Substitutions in a nanobody designed against nucleoside 2-deoxyribosyltransferase

The target was nucleoside 2-deoxyribosyltransferase from Bacillota.

Target sequence: MLKINLGGTCGNSKWRNELIEKLNKKIEYRNPVVKNGTWKYNKTIKLKKENDMRECDYLVYVITPRQKGFSSIASAVDYSNKVPKKVIFCILKEYENEKFEGHQLESINYVEDIIKNNGGLILENLDQIAEFLNNKC

Starting nanobody sequence: EVKLVESGGGLVQPGGSLRLSCAASGSILSYLLMGWYRQTPGKQRDLVADITSVGVPFYGDSVKGRFTISRDNTKNTVYLQMNSLKPEDTAVYYCYGFSTAGKSYWGQGTQVTVSS

All structures and binding outcomes were computed predictions, and none was tested by experiment.

The first variant, V56->I in the binder's CDR2 (numbered sequentially along each chain), had higher predicted affinity than the starting design. V56 had rested against G119 in a target loop. Isoleucine kept that contact and also reached target N118 in the adjoining helix, so its extra carbon probably covered more surface while preserving the branched shape. This variant became the current lead.

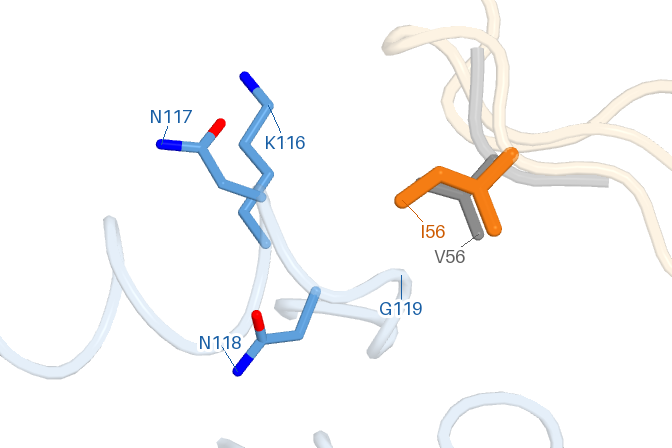
V56->I is shown near target K116, N117, N118 and G119, with the old side chain gray, the new one orange and target residues blue. Here and below, any dashes link polar atoms that lie close in one sampled model; the text follows the consensus of the predictions, so the two can differ.

F58->D + T100->H was expected to reduce affinity sharply. Binder F58 had lain against target P84 and K85, whereas binder T100 only grazed target Q128. The variant could not be placed reliably on the target. Losing an aromatic ring suited to proline and the lysine carbon chain was a plausible cause, but neither substitution was tested alone.

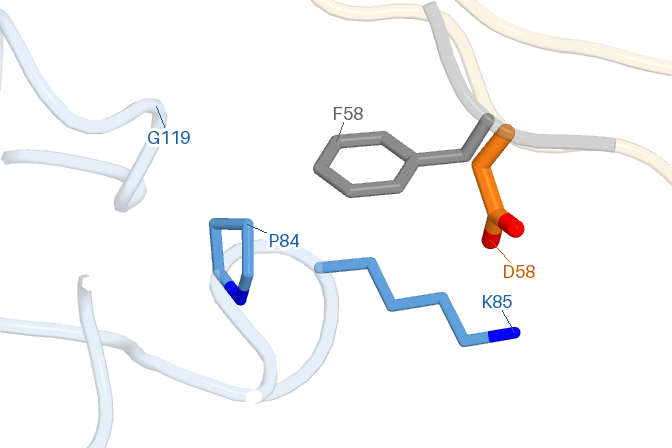
F58->D is shown with target P84, K85 and G119.

With V54->I, predicted affinity was essentially unchanged. This CDR2 residue kept its contact with target K116 and added N117, but binder I56 lost its contact with target N118. The gain and loss may have offset each other, and valine was retained.

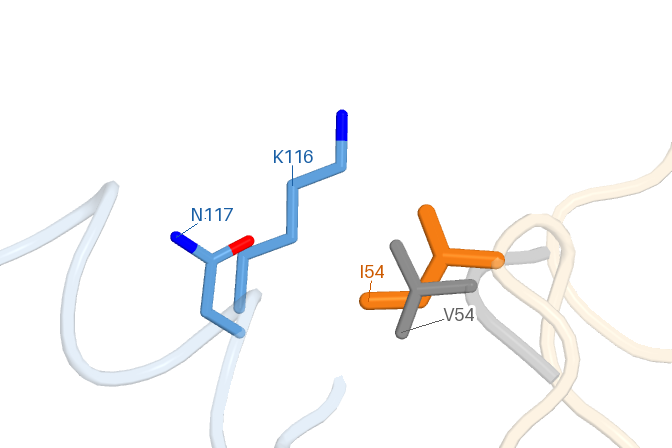
V54->I is shown beside target K116 and N117.

S53->D, also in CDR2, was expected to enhance affinity. Serine had made only marginal contact with target K116, whereas aspartate formed a salt bridge with it. Placing a negative charge beside this helical lysine probably accounted for the gain. The current lead now carried S53->D + V56->I.

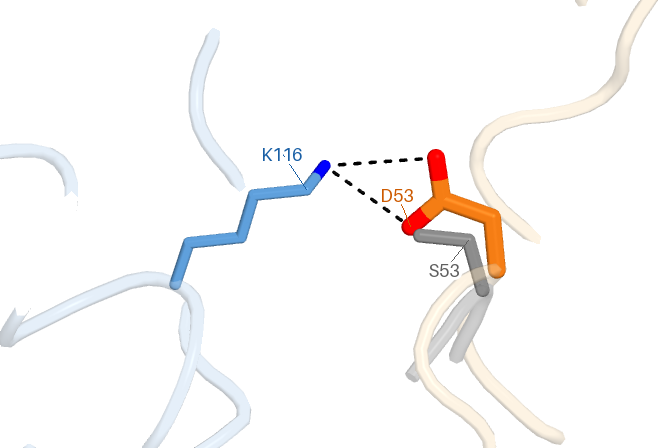
S53->D is shown beside target K116.

A101->R in CDR3 left predicted affinity about where it was. Alanine had only brushed target Q128, and arginine did no more despite its length and positive charge.

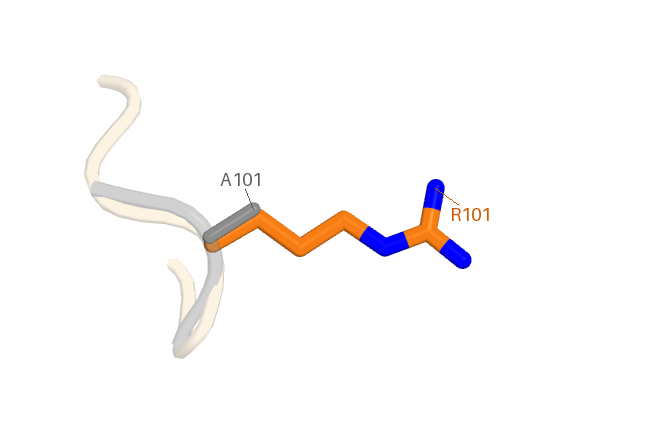
A101->R is shown, with no target residue close enough to draw.

A101->V likewise made no appreciable difference to predicted affinity. The branched, nonpolar side chain stayed at the fringe of target Q128, apparently finding no surface to bury itself against.

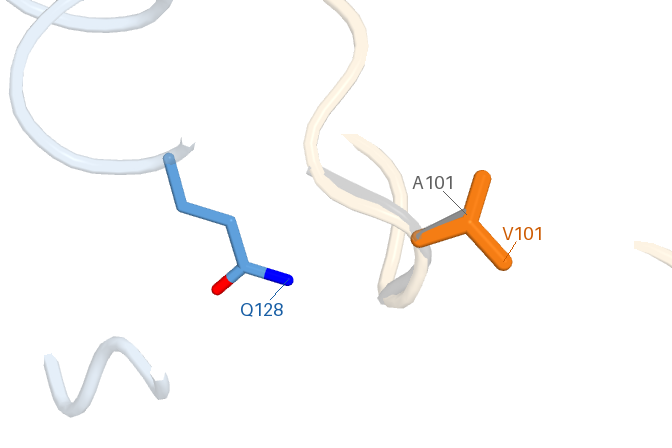
A101->V is shown with target Q128.

For A101->H, predicted affinity was again similar to that of the current lead. Histidine scarcely met target Q128, and binder I56 lost a contact with target N117 that it had acquired in the lead. The indifference to three dissimilar side chains suggested that position 101 contributed little to the interface, and alanine stayed.

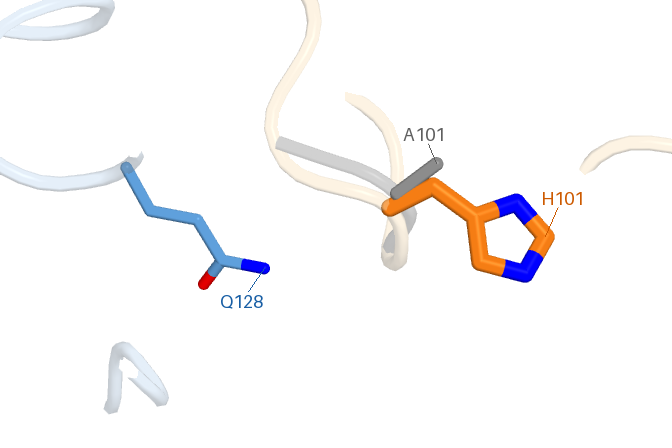
A101->H is shown with target Q128.

With V54->S + S104->H, predicted affinity was far lower. In the current lead, V54 in CDR2 leaned on target K116, while S104 in CDR3 made a backbone hydrogen bond to target E131 and sat against N135. No dependable bound arrangement emerged for the variant. Serine at 54 offered less nonpolar surface to the lysine, and the histidine ring may have been too bulky so close to the target helix. Either change, or both, could have been responsible, and neither was kept.

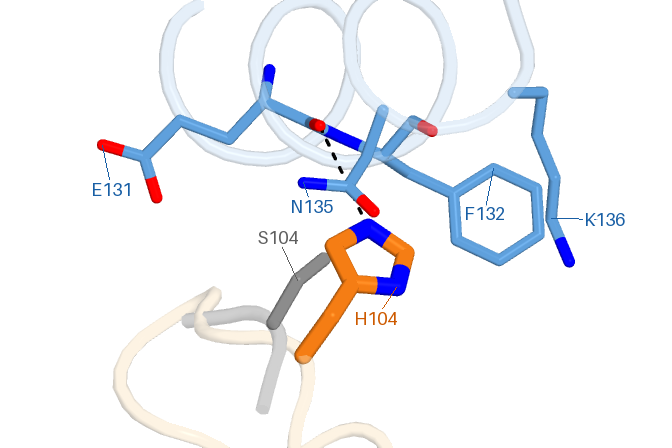
S104->H is shown with target E131, F132, N135 and K136.

G102->S in CDR3 gave much lower predicted affinity. Glycine had lightly touched target Q128 and E131, while serine pressed against Q128 and formed a hydrogen bond with it, so the contacts did not explain the loss. Glycine allows backbone angles that are unfavorable for other residues, and the loop may have needed that freedom more than another hydrogen bond.

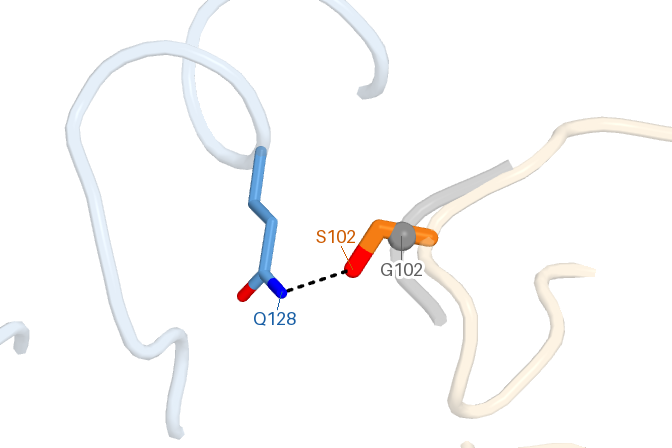
G102->S is shown beside target Q128.

K103->L, at the next CDR3 position, was expected to reduce affinity substantially. Both lysine and leucine made only glancing contact with target E131, and elsewhere binder I56 no longer reached target N117. These small differences did not readily account for so large a drop. The lysine may have attracted the negatively charged E131 from a distance, or suited an exposed position better than a hydrophobic side chain did. The current lead kept both G102 and K103.

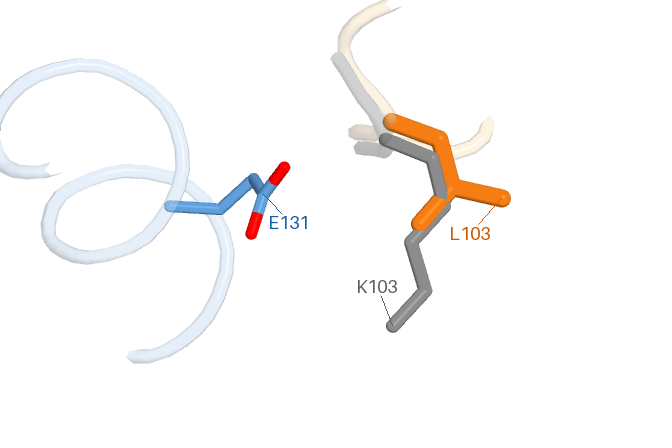
K103->L is shown beside target E131.

Y96->R, at the base of CDR3, lowered predicted affinity steeply. The tyrosine had lain against target K136, and with arginine in its place the position of the binder on the target became uncertain. An aromatic ring is a good partner for both the carbon chain and the charged tip of a lysine. Arginine probably gave up that fit while bringing a second positive charge close to K136.

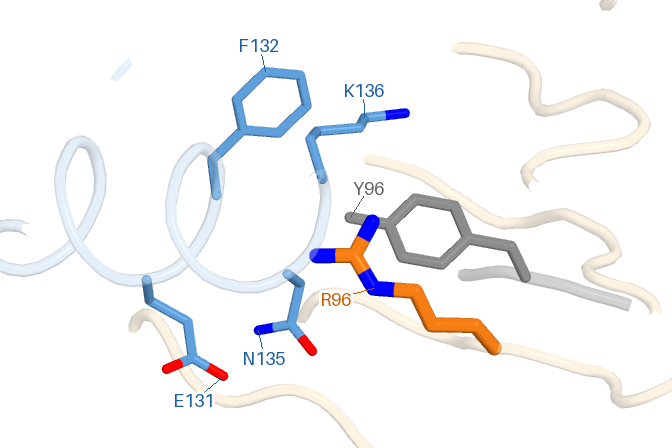
Y96->R is shown with target E131, F132, N135 and K136.

For I56->V + F98->D, predicted affinity fell far below that of the current lead. Binder I56 had covered target N117, N118 and G119, and F98 in CDR3 had nestled against target L123, E131 and F132. The variant yielded no trustworthy model of the complex. Returning to valine undid an earlier gain, but the starting design had formed an interface with that residue, which made the aspartate a plausible further cause. It would have placed a negative charge beside two hydrophobic side chains and a glutamate, although its effect was not isolated.

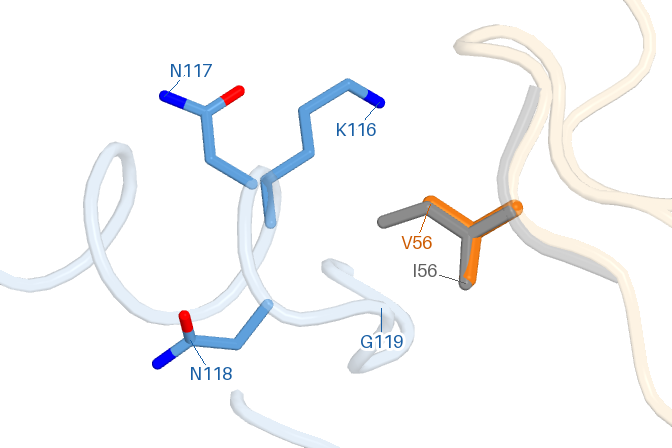
I56->V is shown with target K116, N117, N118 and G119, with the variant laid onto the pose of the earlier design.

D50->E + G55->L, both in CDR2, gave higher predicted affinity. Binder D50 had made no consistent contact with the target, whereas glutamate, longer by one carbon, formed a salt bridge with target K136. Neither glycine nor leucine at position 55 engaged the target steadily. Nearby, binder F58 picked up contacts with target P84 and G119, while binder I56 lost its contact with target N117. The longer reach of the acid was a reasonable explanation, but the substitutions were made together, and an effect of leucine on the loop's shape could not be excluded. Both joined S53->D + V56->I in the current lead.

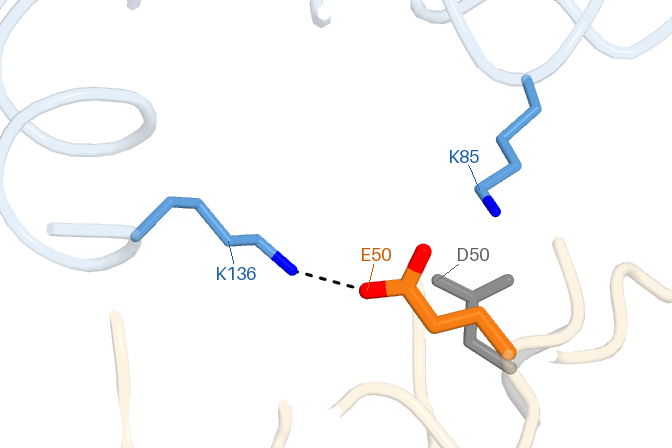
D50->E is shown with target K85 and K136.

F98->W in CDR3 was expected to reduce affinity. Tryptophan preserved the contacts of phenylalanine with target L123, E131 and F132 and extended to Q128, but the backbone hydrogen bond between binder S104 and target E131 disappeared. The larger ring system may have nudged CDR3 out of alignment with the target helix, costing more than the added contact returned.

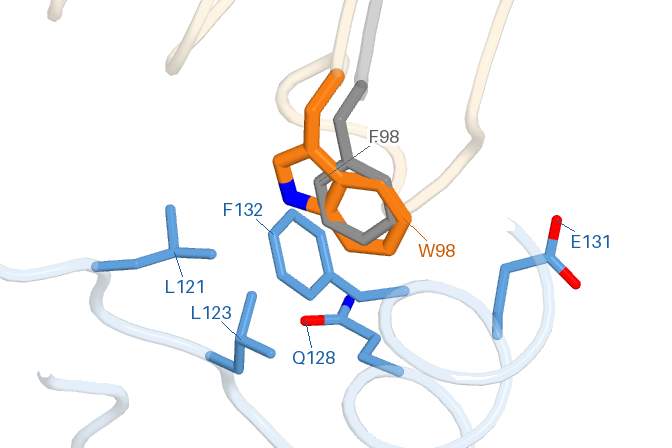
F98->W is shown with target L121, L123, Q128, E131 and F132.

With F98->W + A101->T, predicted affinity was also lower than in the current lead. Tryptophan again added target Q128 to its contacts, and binder S104 again lost its backbone hydrogen bond to target E131. Threonine, like alanine, merely skimmed Q128, in keeping with the other substitutions at position 101. A new backbone hydrogen bond from binder Y59 to target K85 was apparently not enough to compensate.

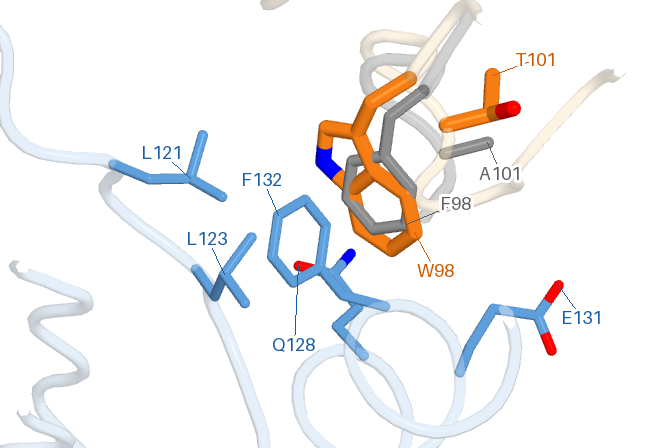
F98->W + A101->T is shown with target L121, L123, Q128, E131 and F132.

F98->V lowered predicted affinity as well. Of the three target residues met by phenylalanine, valine reached only F132, leaving L123 and E131. Binder K103 came to rest against target E131, but binder L33 lost its contact with target F132, binder Y37 its packing against target K136, and binder S104 its backbone hydrogen bond to target E131. Because both a larger and a smaller hydrophobic side chain cost that bond, phenylalanine appeared to have the size that best seated CDR3 against the helix, and it was retained.

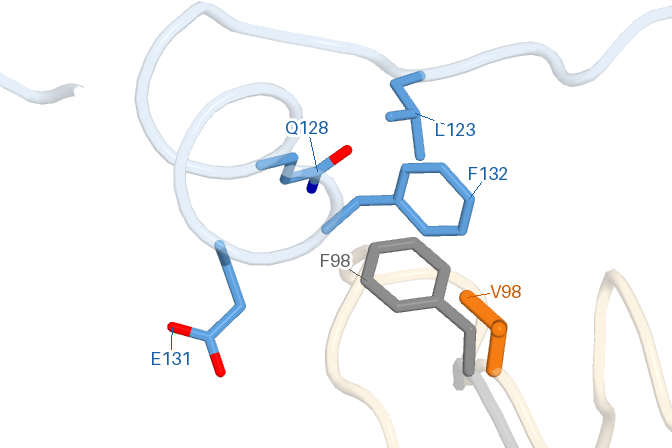
F98->V is shown with target L123, Q128, E131 and F132.

The best design overall carried D50->E + S53->D + G55->L + V56->I, all in CDR2. Its predicted affinity was much higher than that of the starting design, and its interface was modelled with confidence.

Final nanobody sequence: EVKLVESGGGLVQPGGSLRLSCAASGSILSYLLMGWYRQTPGKQRDLVAEITDVLIPFYGDSVKGRFTISRDNTKNTVYLQMNSLKPEDTAVYYCYGFSTAGKSYWGQGTQVTVSS

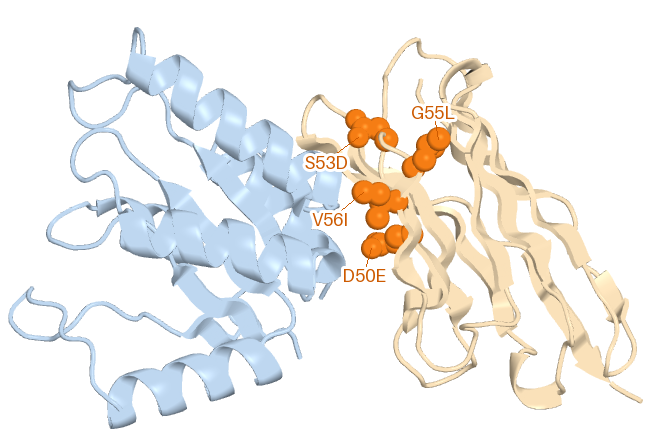
The whole final complex is shown with the target pale blue, the binder pale orange and the side chains that differ from the start as orange spheres.

Taken together, the predictions favored a binder that paired target lysines with acidic side chains long enough to reach them: aspartate at binder position 53 for K116 and glutamate at 50 for K136, the latter tested only alongside L55. They also favored closely fitted nonpolar side chains, with binder I56 on target N118 and G119, binder F58 on target P84, K85 and G119, and binder F98 on target L123, E131 and F132. Valine and isoleucine served about equally at binder position 54 against target K116. Binder Y37 and Y96 provided aromatic contacts to target K136, and the small binder S104 held a backbone hydrogen bond to target E131. Binder L32 and L33, on target L121 and F132, and binder W106, hydrogen bonded to target N135, completed the interface, although these three and Y37 were never varied.

The predictions disfavored a larger or smaller side chain at binder position 98, a positive charge at 96, and the tested replacements of G102 and K103, even though those two residues hardly met the target. Paired substitutions that put aspartate at 58 or 98, or serine at 54 with histidine at 104, also fared poorly. Position 101 tolerated varied side chains but offered no predicted gain, and an added contact was no assurance of higher predicted affinity, particularly when an existing one was lost.